Target, an odorant-binding protein from Aphidius gifuensis: MITHGLFVQPEITHIDYQNVELENLLKTKIEYIEVKAYLKSMLLMEEGEKSHGLGKIVDHKENYVLVKIVNYPKEDERLKIGVAVKMRGVIYDDQIPIFQVKDMDDVDVLEEKTLPISQVRKSFQRLSAVVKRQKIDNENDDI

Starting minibinder: SVKEIYDRLQKIFAKILKIYKEIAKRAKKSGGGSATTRSILRAILEVILNAWERATIPLYEKEQ

The predicted pose of the binder on its target:
């Protein structure tokens, strides 16, 4: 797995993130994504001077996608299991599609909203890159 | 303590993830980006993350 894409932002360029529902993350053509979701797990931190945080984010429809905060050198106490977040990032799909977020500056923690632990424990379905199968189904189905 | 247990789990899983990354890197060079290779690597990573979830949710419940 490639653990890092280089985030190089121009000093004066504003990046306009577009809102995308979690269920559409892997089939959207939008490059710079803002998504609302809930944290399913504590972020697992990778070792090293440039630690990453790896975990899952979910929606109300029992979907999940993997998330990586590229610069996560210290655990953020606000990122509790079930907390609502708004994250800005890009999909990176080398081995596995992962929603990559640069650092906590691109995370808005909505502490007043949470999923109860009972809901977090439910089985969630991994988002699939099988957008082509939906197109194929539409092509041949009046079924 | 809960923090001590959490810190031990984090160190263990960080090592597991490092091993996974080494395996994934070698698999990419040997098998390329085939659909089968990607599927296997995805499944292994998800097992690791699921285990991490199962180990840490009870600790979170104890904290509140």
């Amino acid at each position: 797995m490639i653990t890092h894409g280089l985030f190089v932002q121009p000093e004066i360029t504003h990046i306009d993130y577009q809102n995308v529902e979690l269920e559409n993350l892997l089939k959207t053509k939008i490059e710079y994504i803002e998504v609302k979701a809930y944290l399913k797990s504590m972020l697992l931190m990778e070792e090293g001077e440039k630690s990453h945080g790896l975990g899952k984010i979910v929606d109300h429809k029992e979907n999940y996608v993997l998330v990586k905060i590229v610069n996560y050198p210290k655990e953020d106490e606000r990122l509790k299991i079930g907390v609502a977040v708004k994250m800005r990032g890009v999909i990176y799909d080398d081995q596995i599609p992962i929603f990559q977020v640069k650092d906590m500056d691109d995370v808005d923690v909505l502490e007043e909203k949470t999923l109860p632990i009972s809901q977090v424990r439910k089985s969630f379905q991994r988002l699939s890159a099988v957008v082509k199968r939906q197109k194929i189904d539409n092509e041949n189905d009046d079924i | 303590s809960v923090k001590e247990i959490y810190d031990r789990l984090q160190k263990i899983f960080a090592k597991i993830l490092k091993i996974y990354k080494e395996i994934a890197k070698r698999a990419k060079k040997s098998g390329g980006g085939s659909a089968t290779t990607r599927s296997i690597l995805r499944a292994i990573l998800e097992v690791i993350l699921n285990a991490w979830e199962r180990a840490t949710i009870p600790l979170y419940e104890k904290e509140q």

The binder met the target with two helices. The first ran along a target loop spanning Met42 to Glu47. The second crossed target strand residues Leu54, Lys56, Tyr64 and Leu66, with charged groups such as target Lys40, Asp93 and Arg126 around them. All structures and binding changes described here came from prediction, with nothing measured in the lab.

Each candidate carried mutations in the binder and was compared with the current lead, initially the starting design.

## Candidate 1

With arginine in place of Tyr6, tyrosine in place of Trp52 and proline in place of Glu53, predicted affinity was far lower. No reliable binding arrangement emerged. Tyr6 and Trp52 had rested on target Met42, and Glu53 had paired with target Lys40 and Lys56. Proline also disrupts helices, but no single mutation could be blamed.

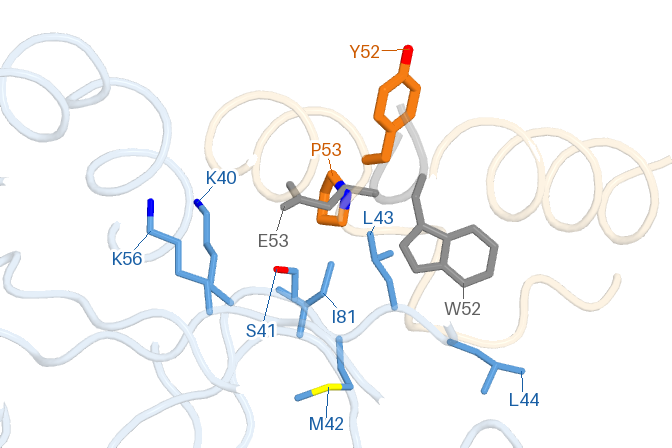
Pro53 and Tyr52 near target Lys40, Met42 and Lys56, with old side chains gray, new ones orange and target residues blue. Dashes in these pictures mark polar contacts in a single prediction; the description keeps to bonds found in a majority of the models.

## Candidate 2

Phenylalanine in place of Leu49, in the second helix, left predicted affinity about the same. The ring lay against target Leu54 and Leu66, as leucine had, suggesting that this hydrophobic patch accepted extra bulk without rewarding it.

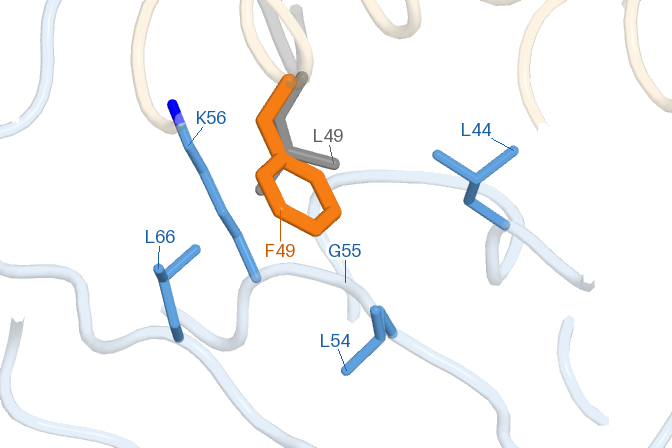
Phenylalanine in place of Leu49, by target Leu54 and Leu66.

## Candidate 3

Proline in place of Thr56 was strongly disfavored by the calculation. Neither residue consistently touched the target, yet the binder shifted: Phe13 left target Leu44, and Leu17 left target Leu44 and Leu54. Proline lacks the backbone hydrogen a helix needs, so it probably distorted the second helix.

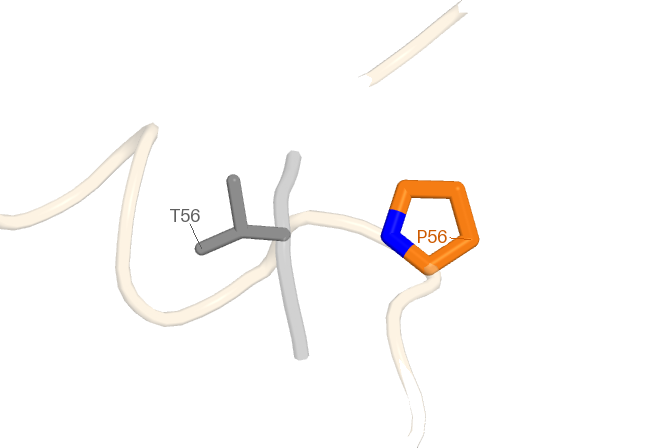
Proline in place of Thr56, with the old binder overlaid on the new pose.

## Candidate 4

Glycine in place of Glu46 underperformed in silico. The binder's glutamate had hydrogen-bonded to target Tyr64 and formed a salt bridge with target Arg126, whereas glycine only grazed target Lys56. New contacts with target Phe124 apparently did not make up for the lost polar pairing.

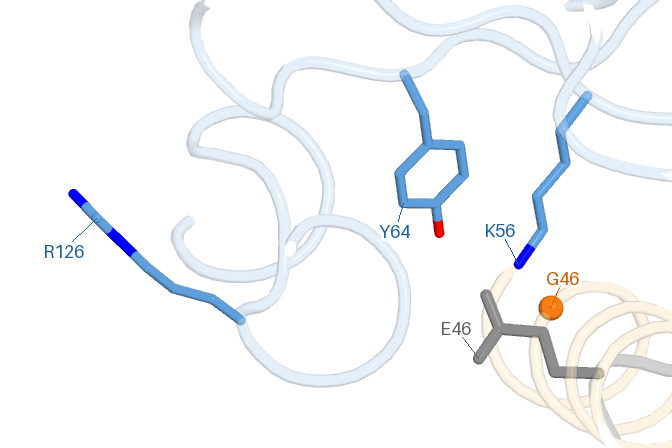
Glycine in place of Glu46, near target Lys56, Tyr64 and Arg126.

## Candidate 5

Glutamate in place of Gln10, arginine in place of Glu46 and valine in place of Leu49 had a strongly negative predicted effect. The complex could not be modelled with confidence. Arginine may have repelled target Arg126, and valine may have been too short for target Leu54 and Leu66, though these effects were not separated.

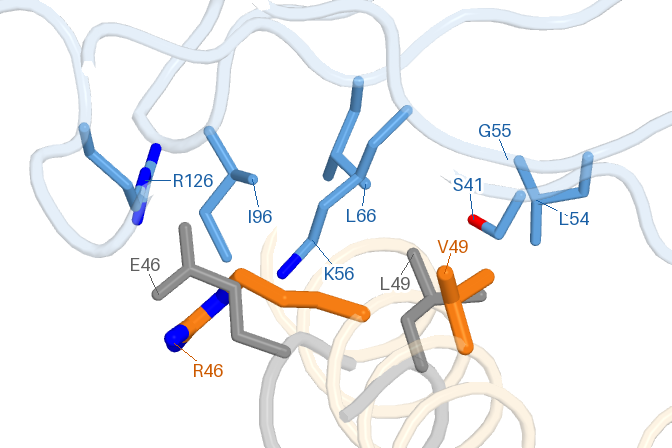
Val49 and Arg46 near target Leu54, Leu66 and Arg126.

## Candidate 6

Isoleucine in place of Glu61, near the binder's C-terminus, was neutral in the calculation. The salt bridge to target Arg121 gave way to nonpolar contact with that residue, while contact with target Ile117 persisted. The charge pair seemed dispensable.

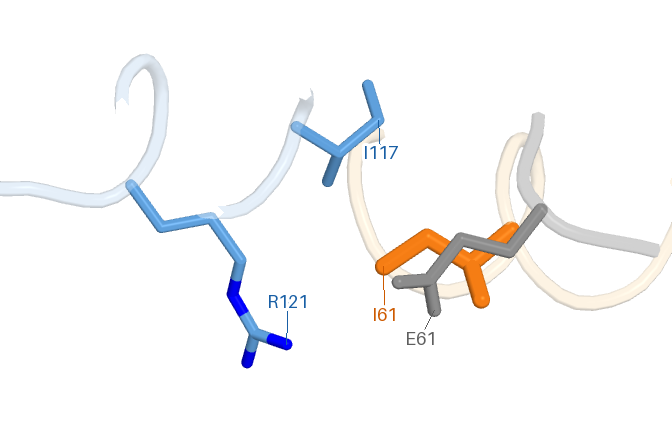
Isoleucine in place of Glu61, by target Ile117 and Arg121.

## Candidate 7

Serine in place of Tyr60 made little difference to predicted affinity. Tyrosine had reached target Lys80, Ile81 and Ile117, while serine touched only Ile81. The ring therefore appeared to contribute little, despite its size.

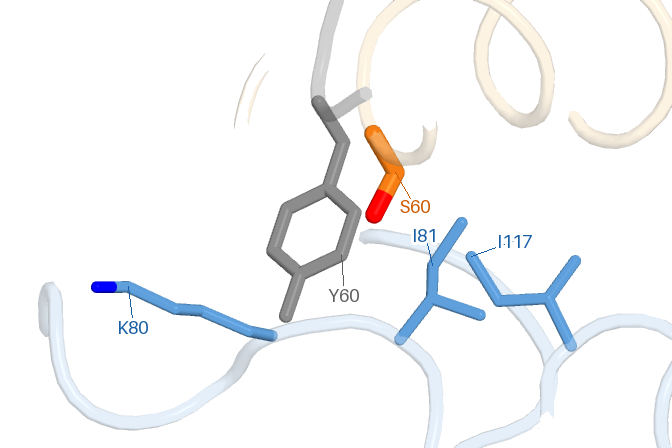
Serine in place of Tyr60, near target Lys80, Ile81 and Ile117.

## Candidate 8

Leucine in place of Tyr20, with tyrosine in place of both Leu41 and Glu46, was expected to reduce affinity. Tyr46 settled against target Tyr64 and Leu66 but gave up the salt bridge to target Arg126. Positions 20 and 41 lost touch with the target, and binder Arg38 parted from target Asp93. The result agreed with a need for glutamate at 46, without isolating it.

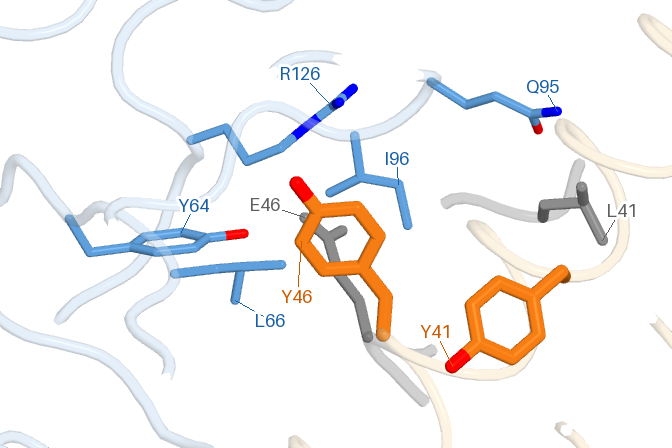
Tyr46 and Tyr41 near target Tyr64, Leu66, Gln95 and Arg126.

## Candidate 9

Arginine in place of Lys25 performed on a par with the current lead in silico. This first-helix position kept its positive charge and had no lasting target contact in either form.

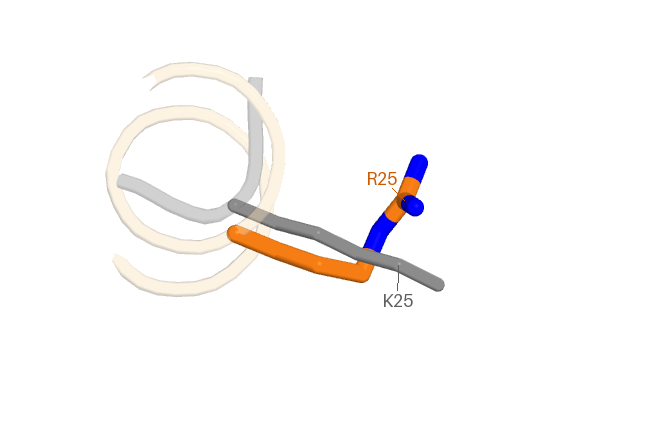
Arginine in place of Lys25, with no target residue close enough to draw.

## Candidate 10

With phenylalanine in place of Glu61, predicted affinity was essentially unchanged. The ring kept contact with target Ile117 but had no salt bridge to target Arg121, again suggesting a tolerant edge of the interface.

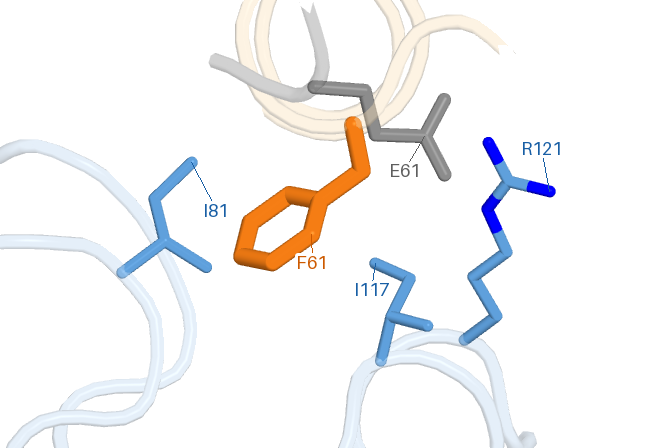
Phenylalanine in place of Glu61, near target Ile117 and Arg121.

## Candidate 11

Methionine in place of Ile48 had no appreciable predicted effect. Both side chains merely brushed target Leu44 from the second helix. Binder Lys21 gained a hydrogen bond to target His52, to no evident benefit.

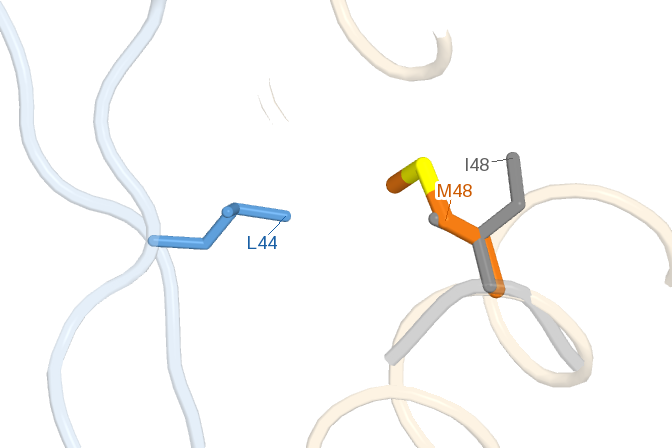
Methionine in place of Ile48, near target Leu44.

## Candidate 12

Methionine in place of Glu53 underperformed badly in silico. No dependable pose remained. Glutamate had sat against target Ser41 and bridged target Lys40 and Lys56, which an uncharged side chain cannot do. Since methionine suits helices and was the only mutation, the lost charge was the likely cause.

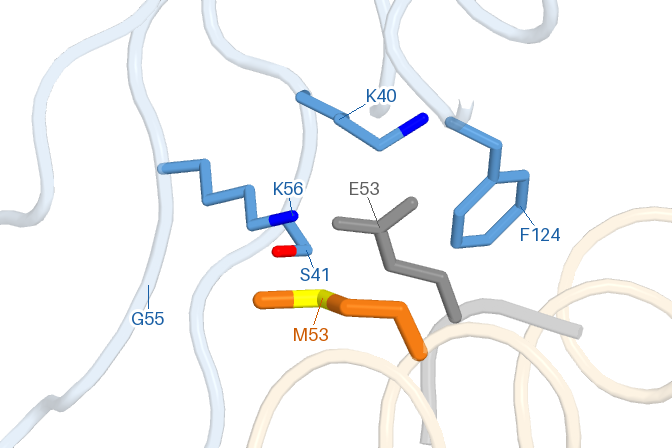
Methionine in place of Glu53, near target Lys40, Ser41 and Lys56.

## Candidate 13

For lysine in place of Asn50, the calculation showed no real preference. The hydrogen bond to target Lys56 disappeared, and the new lysine found no stable partner. That bond seemed to matter little, and a flexible lysine could presumably avoid the like charge.

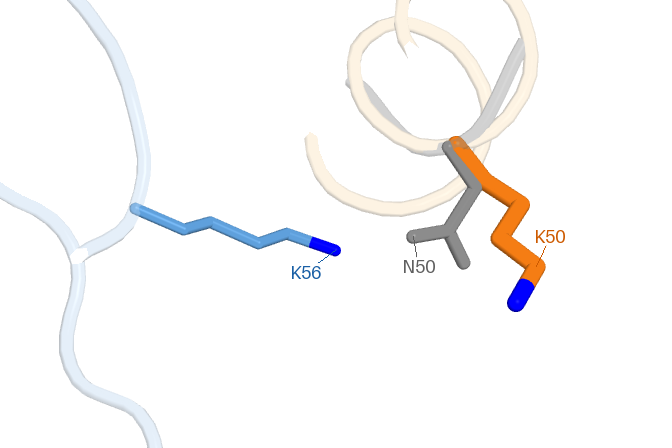
Lysine in place of Asn50, near target Lys56.

## Candidate 14

Alanine in place of Lys28, glutamate in place of Leu49 and lysine in place of Glu61 were expected to reduce affinity sharply. The binder could not be placed reliably. The mutations removed the partner of target Asp94, put a charge where target Leu54 and Leu66 had met a leucine, and reversed the charge facing target Arg121. Burying glutamate was plausibly costly, but its share remained unknown. The starting design was still the current lead.

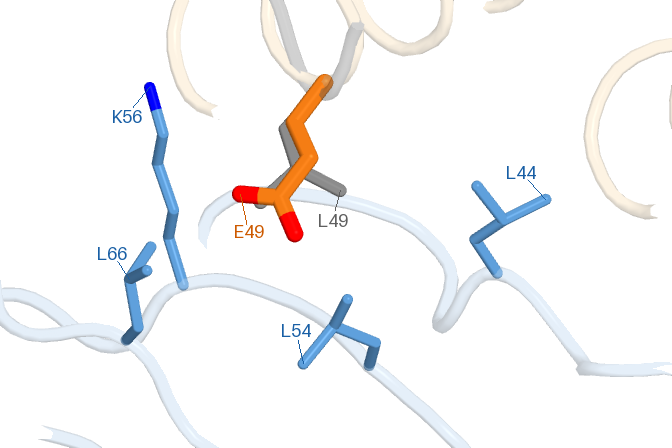
Glutamate in place of Leu49, overlaid on the earlier pose near target Leu54 and Leu66.

## Candidate 15

With asparagine in place of Gln10, predicted affinity was higher, and this became the current lead. The shorter amide kept contact with target Met45 and added a hydrogen bond to its backbone, probably fitting the first helix more closely to the loop. Binder Tyr6 switched its hydrogen bond from target Glu75 to the backbone of target Leu43, and binder Lys3 paired with that glutamate. Binder Leu17 lost contact with target Leu44 and Leu54.

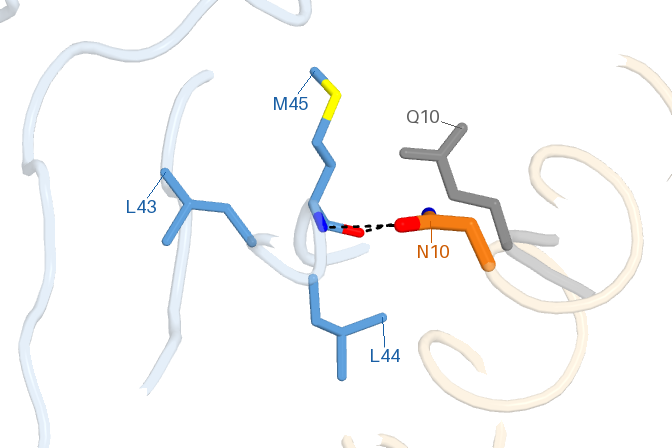
Asparagine in place of Gln10, by target Leu43, Leu44 and Met45.

## Candidate 16

Glutamine in place of Phe13, on the Asn10 background, had a large negative predicted effect and was dropped. Phenylalanine had covered target Leu44, whereas glutamine lay against target Leu43. The binder moved, pulling Tyr6 from target Met42 and Lys3 from target Glu75. The hydrophobic ring had probably held the first helix in position.

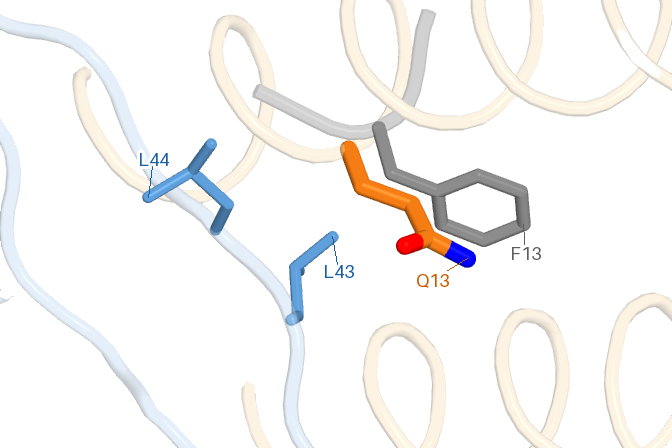
Glutamine in place of Phe13, near target Leu43 and Leu44.

## Candidate 17

Arginine in place of Lys3, methionine in place of Leu49 and aspartate in place of Asn50 together outperformed the current lead in silico and were kept. Arg3 maintained the salt bridge to target Glu75. Met49 extended its contacts from target Leu54 and Leu66 to Gly55, and Asp50 turned the hydrogen bond with target Lys56 into a salt bridge. Binder Leu17 also regained target Leu54. Better packing and charge matching could both have helped, but none of these mutations was tested alone.

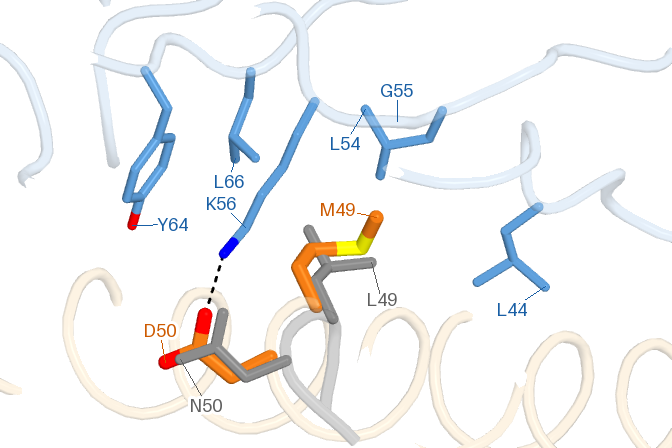
Met49 and Asp50 by target Leu54, Gly55, Lys56 and Leu66.

## The resulting design

Candidate 17 was the best overall. It carried Arg3, Asn10, Met49 and Asp50, and had a confidently modelled interface and higher predicted affinity than the starting design.

Final sequence: SVREIYDRLNKIFAKILKIYKEIAKRAKKSGGGSATTRSILRAILEVIMDAWERATIPLYEKEQ

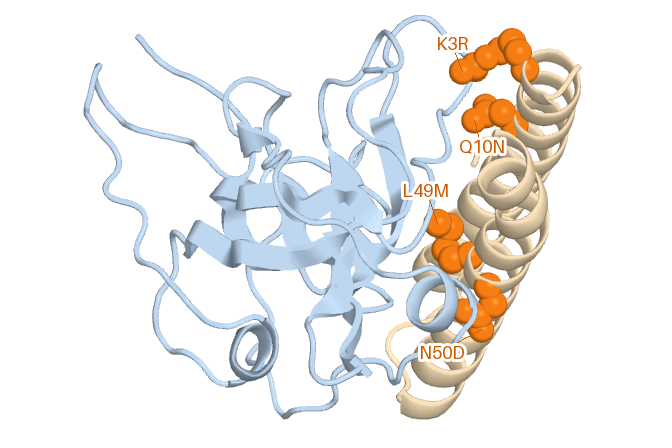
The final complex, with the target pale blue, the binder pale orange and the mutated side chains as orange spheres.

## What the target wanted

The predictions favored hydrophobic contacts flanked by matched charges. Single mutations gave the clearest support to binder Phe13 on target Leu44, binder Glu53 between target Lys40 and Lys56, binder Glu46 against target Arg126, and the short amide of binder Asn10 on the target Met45 backbone.

At binder position 49, sizeable nonpolar side chains suited target Leu54 and Leu66. Aspartate at 50 and arginine at 3 were favored as part of a combination. Binder Tyr6 and Trp52 stayed on target Met42, though neither was tested alone. Positions 25, 48, 60 and 61 tolerated the single mutations tried.

The calculations argued against removing the negative charge at binder position 46 or 53, making position 13 polar, or putting proline in the second helix, even at a position that did not touch the target.